Substitutions in a minibinder against an Agrocybe pediades spore coat protein U domain-containing protein

Target sequence: MKFALAATFLSLGSLVASSNVAARLSCSQADRFGDPTLSPTTVKAGDTITVNVDLTCGVQNFGLIPQFLDYSIEVLPPNNNGFEAPLILGRHAIKAGALSDTLVAKIPHAFFVSGAPYSLVVTNIHNINGTDGSPVLTSGGVILPITITS

Starting minibinder, 92 residues: SSGIEAEIDLTDDDGLVTAKLTATDADGDELKFETPPLSPKKKQFFSIVLELKDGTTVALKALPNMNDDYESEVTVRDEDGELLAEKSIRVQ

Predicted complex (target, then binder):
Amino acid sequence: MKFALAATFLSLGSLVASSNVAARLSCSQADRFGDPTLSPTTVKAGDTITVNVDLTCGVQNFGLIPQFLDYSIEVLPPNNNGFEAPLILGRHAIKAGALSDTLVAKIPHAFFVSGAPYSLVVTNIHNINGTDGSPVLTSGGVILPITITS
Amino acid sequence: SSGIEAEIDLTDDDGLVTAKLTATDADGDELKFETPPLSPKKKQFFSIVLELKDGTTVALKALPNMNDDYESEVTVRDEDGELLAEKSIRVQ
Repeated sequence: MKFALAATFLSLGSLVASSNVAARLSCSQADRFGDPTLSPTTVKAGDTITVNVDLTCGVQNFGLIPQFLDYSIEVLPPNNNGFEAPLILGRHAIKAGALSDTLVAKIPHAFFVSGAPYSLVVTNIHNINGTDGSPVLTSGGVILPITITS
Repeated sequence: SSGIEAEIDLTDDDGLVTAKLTATDADGDELKFETPPLSPKKKQFFSIVLELKDGTTVALKALPNMNDDYESEVTVRDEDGELLAEKSIRVQ
């Protein structure tokens, strides 16, 4: 009796492949704090940058209510031994229900260390529920690379 | 001070990292907190300060590094702001 024995058991591999992926695709977790874009990404002092932040997923899917978006240029750990203070580009108060935010800023004429790995940091300041249900102010955000030339 | 403990556990699930914090104050009261899932590839970060019943604070910072890993830092301070403990951990 010839069973369709070995050929039919390839289905065992499909069991392993089918789990879990779909649960993570409803509005990416990577968009919880906003989905920023930076243009241009290579700049020098005096150049104008535009940062657009899409807040749709954070607000509508994750229920995150932004209070402020902070925009800064930083050298982050571990590449910063405390000698490079953050450069603050701006703080925007976010109106209730807003689904986007935009910063237009000039790169300041600050002292930039040649070759340092600068980042544009978008910080979303918002509340979460504390352990007793009271609001706790927290921050989360996204870090974008920026190249600063002399 | 004495009797205050904080533990952090990092879980990676399909490239998303969750940090789970357990903190115990000097009276033995426990606080648990879990960050949202964070994408190190998308360079997401998260930071929170939690206060326990006795006024002890626990600060959690989850920062992505250049290797798409997380370096998480937990600091514990008393009610006067004095540092009691500090620990860093990296997702492997």

All structures and binding effects described here are computed, and none has been measured.

The site combines a target strand with a short helix and its adjoining loop. Binder Lys43, Phe45 and Ser47 pair backbone to backbone with target Ile143, Gly141 and Ser139, while binder Ile48 rests against target Ile128, Val136 and Thr138. The binder loop from Pro36 to Lys42, together with Gln44, meets the helical region around target Gln29 to Phe33. Each mutant is compared with the template, meaning the best design so far.

1. If Leu31His and Gln44Ala are introduced, the predicted verdict for binding is impairment. In the template, binder Leu31 touches target Thr131, and binder Gln44 hydrogen bonds to the backbone of target Gln29 and Ala30 while lying against Ala30 and Phe33. Alanine cannot make those side-chain bonds, a plausible cost, but the mutant has no reliable pose and histidine may contribute too.

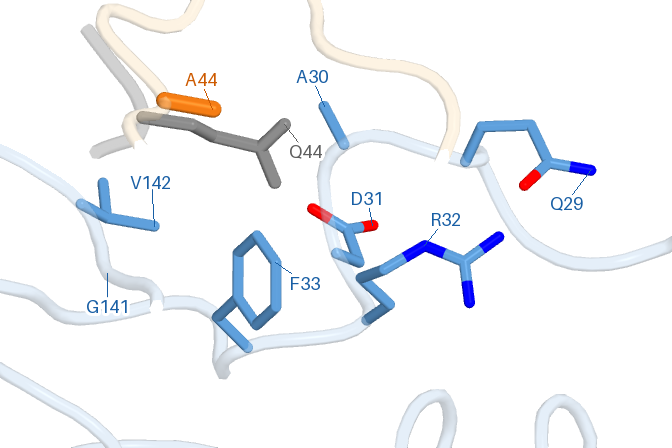
Gln44Ala near target Gln29, Ala30 and Phe33, with the old side chain gray, the new one orange and target residues blue. Dashes in these pictures mark polar contacts in a single prediction; the text counts only contacts that most of the models share.

2. The next change is Asp13Gly, and the computed outcome is essentially no change. Binder Asp13 has no persistent target contact, so there may be little to lose. The mutant's placement is uncertain, however, and the starting design remains the template.

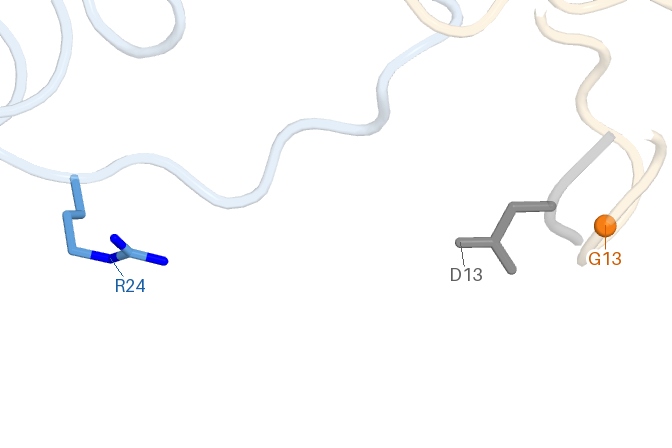
Asp13Gly, shown with target Arg24.

3. With Gln44Phe and Val49Ile, the binder is predicted to bind less tightly. Phenylalanine adds bulk and cannot replace glutamine's hydrogen bonds to the target helix, while binder Val49 only grazes target Val136. That makes position 44 the likelier culprit, although the substitutions are not separated and the new contacts cannot be assigned.

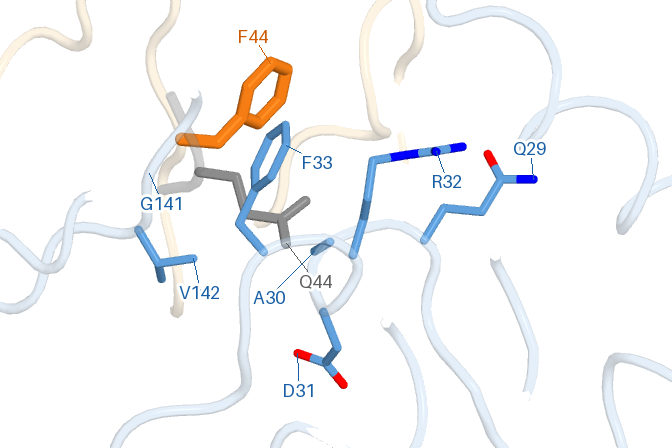
Gln44Phe, shown with target Gln29, Ala30 and Phe33.

4. Introduce Ser72Phe, and the modelled verdict is improvement. Neither serine nor phenylalanine at this position in the binder's sixth strand keeps contact with the target, so the contacts do not explain the gain. An effect on the binder's own fold is possible, since phenylalanine generally suits strands. Ser72Phe joins the template.

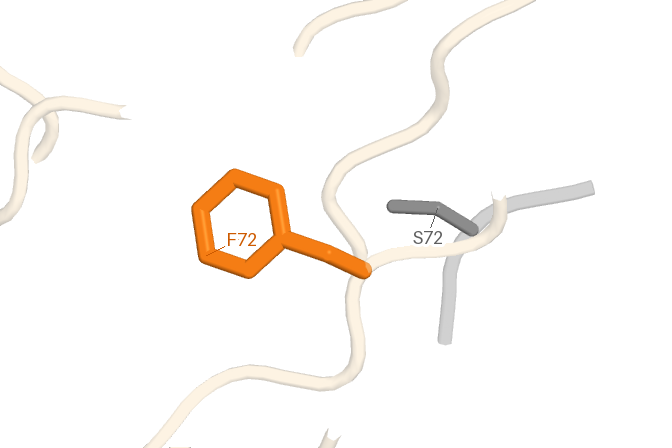
Ser72Phe, with no target residue close enough to draw.

5. The binder receives Glu7Val and Ser47Asp, and the outcome is a decline in predicted binding. Binder Glu7 does not engage the target, but Ser47 uses its backbone to hydrogen bond with target Thr138 and Ser139. Aspartate is a poor strand former and might unsettle that pairing. No dependable pose is available to check this, and Glu7Val could also matter.

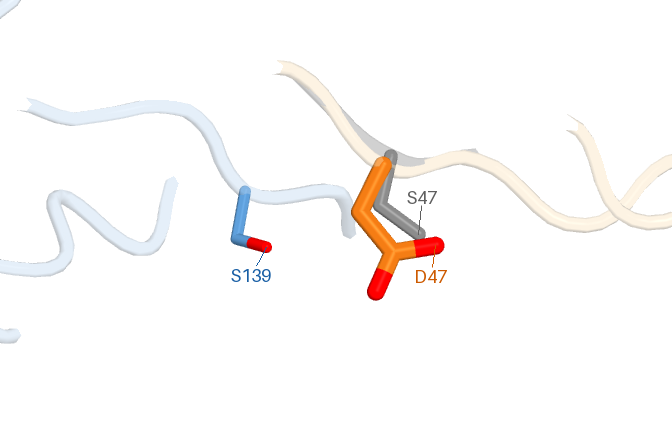
Ser47Asp beside target Ser139.

6. With Ile8Val and Ile48Leu, the binder is expected to hold the target less tightly. Binder Ile8 has no lasting target contact, whereas Ile48 covers the largely nonpolar patch of target Ile128, Val136 and Thr138. Leucine is similarly hydrophobic but branches farther from the backbone, which may suit this strand less well. The mutant's pose is unresolved, and shortening residue 8 could independently affect the fold.

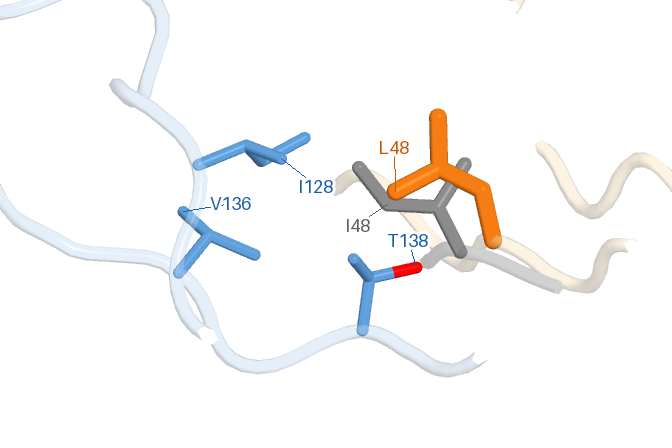
Ile48Leu, shown with target Ile128, Val136 and Thr138.

7. If Leu63Met is introduced, the predicted verdict is no real change. Binder Leu63 leans on target Pro77, and methionine leans on neighboring Leu76 instead. Exchanging one nonpolar contact for another looks like an even trade, and the template keeps leucine.

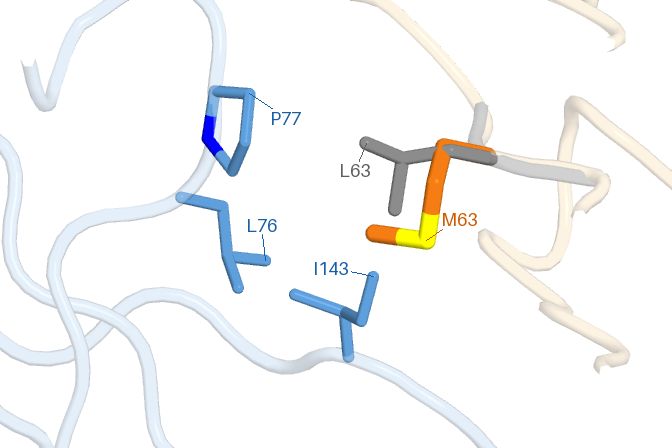
Leu63Met, shown with target Leu76, Pro77 and Ile143.

8. The substitutions are Ala6Val and Ile48Gln, and the computed outcome is a steep decline. Binder Ala6 makes no regular contact with the target. Glutamine would put a polar amide where isoleucine meets target Ile128, Val136 and Thr138, and burying an amide without hydrogen-bond partners is costly. This remains an inference, because the mutant cannot be placed reliably.

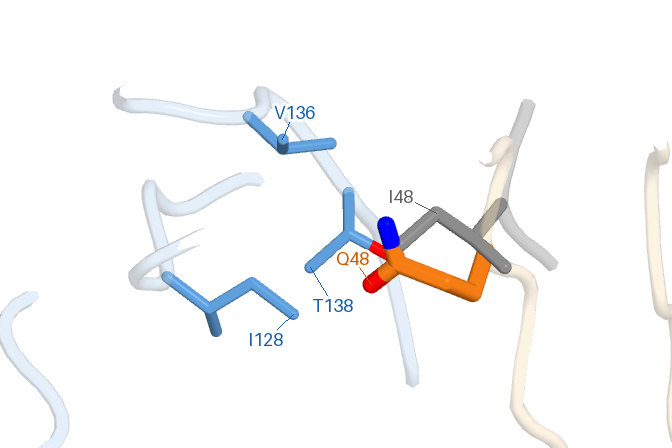
Ile48Gln, shown with target Ile128, Val136 and Thr138.

9. With Ala6Val and Ile48Val, the binder is predicted to bind more tightly. Binder Val6 does not engage the target, and Val48 retains only target Thr138 from isoleucine's contacts. The binder shifts, losing Ser39's contact with target Ala30 and Ser47's hydrogen bond to target Thr138, so added contacts do not explain the gain. Mutant 8 also carries Ala6Val, which shows that valine is much preferred to glutamine at 48. The gain over the template still belongs to the pair, and both are carried forward.

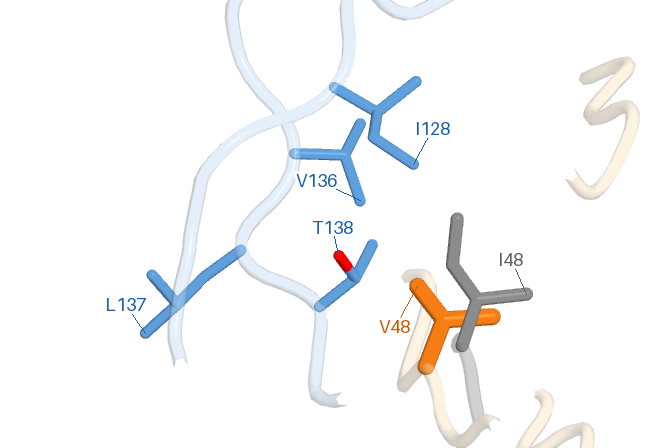
Ile48Val, shown with target Ile128, Val136, Leu137 and Thr138.

10. Introduce Val49Ile and Glu73Asp, and the modelled verdict is impairment. Binder residue 49 only brushes target Val136 in either form, and residue 73 has no stable target contact before or after. The binder repositions and recovers the Ser39 and Ser47 contacts lost in mutant 9. Evidently, recovering them does not ensure a better design, and the decline has no clear explanation at the interface.

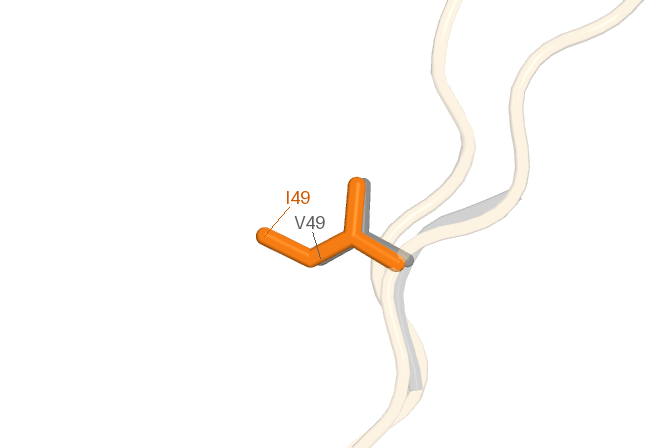
Val49Ile, with the old binder laid onto the new pose and no target residue close enough to draw.

11. A single change is made, Ser39Asp, and predicted binding falls sharply. Binder Ser39 has no consistent target contact in this template, though it touches target Ala30 in related poses. Target Asp31 and Asp35 lie in that region, so an added negative charge may be repelled. Aspartate could also alter the loop's shape, and the mutant gives no trustworthy pose to distinguish these ideas.

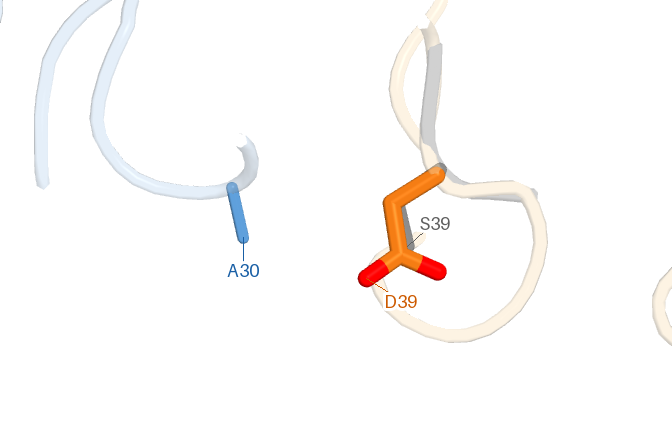
Ser39Asp near target Ala30, with the mutant laid onto the template's pose.

12. With Leu16Gln and Val48Glu, the binder is expected to bind far less tightly. In the template, binder Leu16 sits against target Gln29 and binder Val48 against target Thr138. Both hydrophobic side chains become polar, and no convincing complex emerges. Partly burying a charge at 48 would fit the poor result with glutamine there, but Leu16Gln may share the blame.

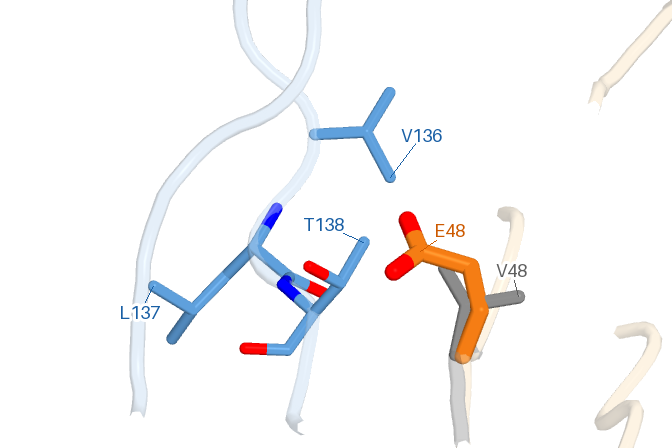
Val48Glu near target Val136, Leu137 and Thr138, with the mutant laid onto the template's pose.

13. If Pro36Ile and Lys42Arg are introduced, the predicted verdict is severe impairment. Binder Pro36 nestles against target Arg32, Phe33 and Ile128, while binder Lys42 touches target Ala30. Losing proline may loosen the loop, and arginine keeps the charge but has a broader end group to accommodate. The new contacts are uncertain, and neither substitution is tested alone.

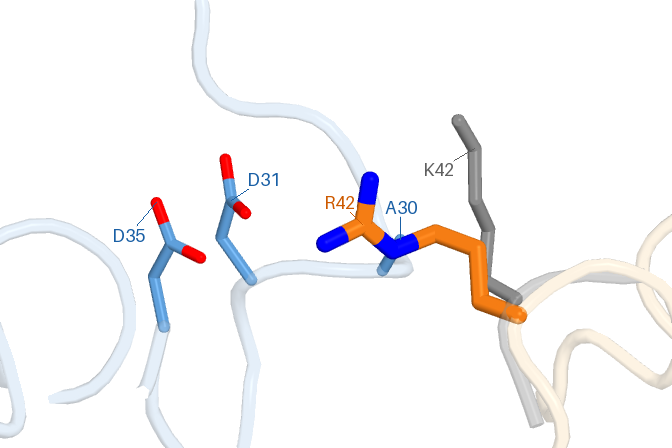
Lys42Arg near target Ala30, Asp31 and Asp35, with the mutant laid onto the template's pose.

14. The binder receives Pro64Ala and Gly81Asn, and the computed outcome is a large improvement. Binder Pro64 touches target Ile143, but Ala64 has no persistent target contact, nor does residue 81 in either form. As the pose adjusts, binder Pro37 moves from target Gln29 to Arg32, and binder Ser39 settles against target Gln29 and Ala30. Binder Gln44 loses its hydrogen bond to target Gln29, and binder Phe45 its contact with target Val142. Removing a strand proline may let the binder seat better, but neither substitution can be credited alone. Both enter the template.

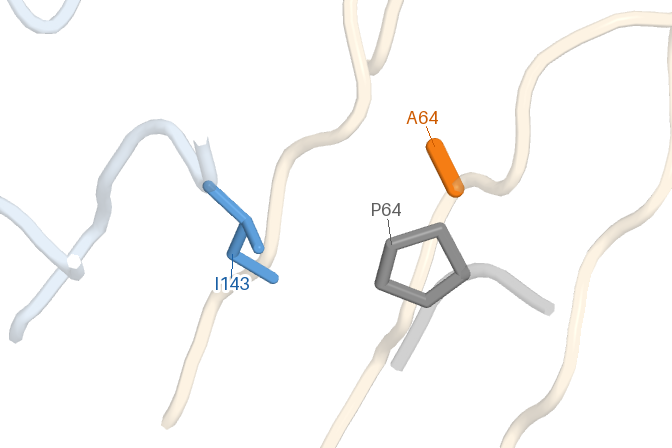
Pro64Ala, shown with target Ile143.

15. With Leu16Tyr and Gln44Arg, the binder is predicted to bind much less tightly. Binder Leu16 contacts target Gln29, and binder Gln44 still hydrogen bonds to the target's Ala30 backbone while lying against Ala30 and Phe33. Both replacements are larger and may crowd the helix, though the mutant's placement is too uncertain to confirm it. Neither is kept.

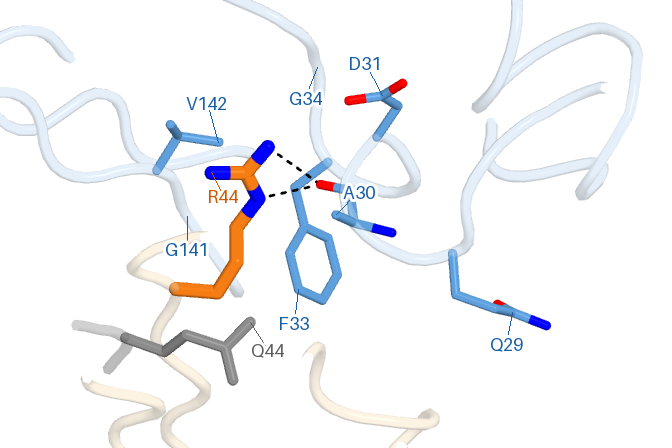
Gln44Arg, shown with target Gln29, Ala30, Asp31 and Phe33.

The best design is mutant 14, which carries Ala6Val, Ile48Val, Pro64Ala, Ser72Phe and Gly81Asn. It is predicted to bind far better than the starting design, and its interface is modelled with confidence.

Final sequence: SSGIEVEIDLTDDDGLVTAKLTATDADGDELKFETPPLSPKKKQFFSVVLELKDGTTVALKALANMNDDYEFEVTVRDEDNELLAEKSIRVQ

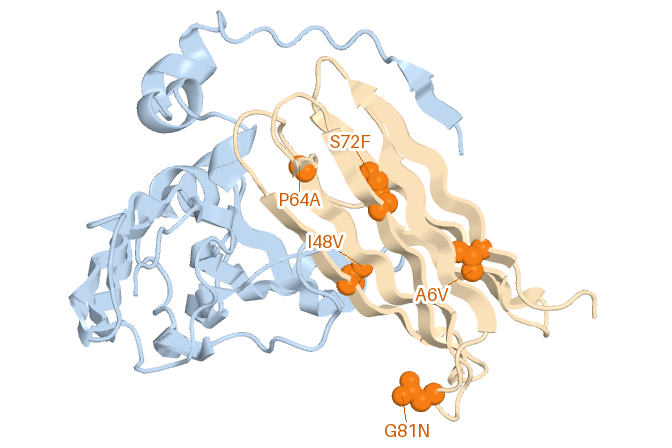
The whole final complex, with the target pale blue, the binder pale orange and side chains that differ from the start as orange spheres.

For this target, the predictions favor a binder that pairs its backbone with target Ser139, Gly141 and Ile143 and covers the adjacent surface with hydrophobic side chains. Binder Phe45 lies over target Val121, Thr123 and Ile143, binder Phe33 and Phe46 reach target Ile128 and Thr138, and binder Pro36, Leu38 and Phe46 gather around target Phe33. Binder Lys42 forms salt bridges with target Asp31 and Asp35. The three interface phenylalanines and Leu38 are never varied, so their importance rests on the modelled structure alone.

Among the binder positions varied, the predictions favor glutamine at 44 to bond with the helix backbone, a beta-branched hydrophobic residue such as valine at 48, and retention of Leu16, Pro36, Ser39, Lys42 and Ser47. They disfavor aspartate at 39 and, on the weaker evidence of paired substitutions, aspartate at 47, polar residues at 48, and alanine or bulkier residues at 44. They also reward attention to the rest of the fold, since Val6, Ala64, Phe72 and Asn81 all arrive in improved mutants without steadily touching the target.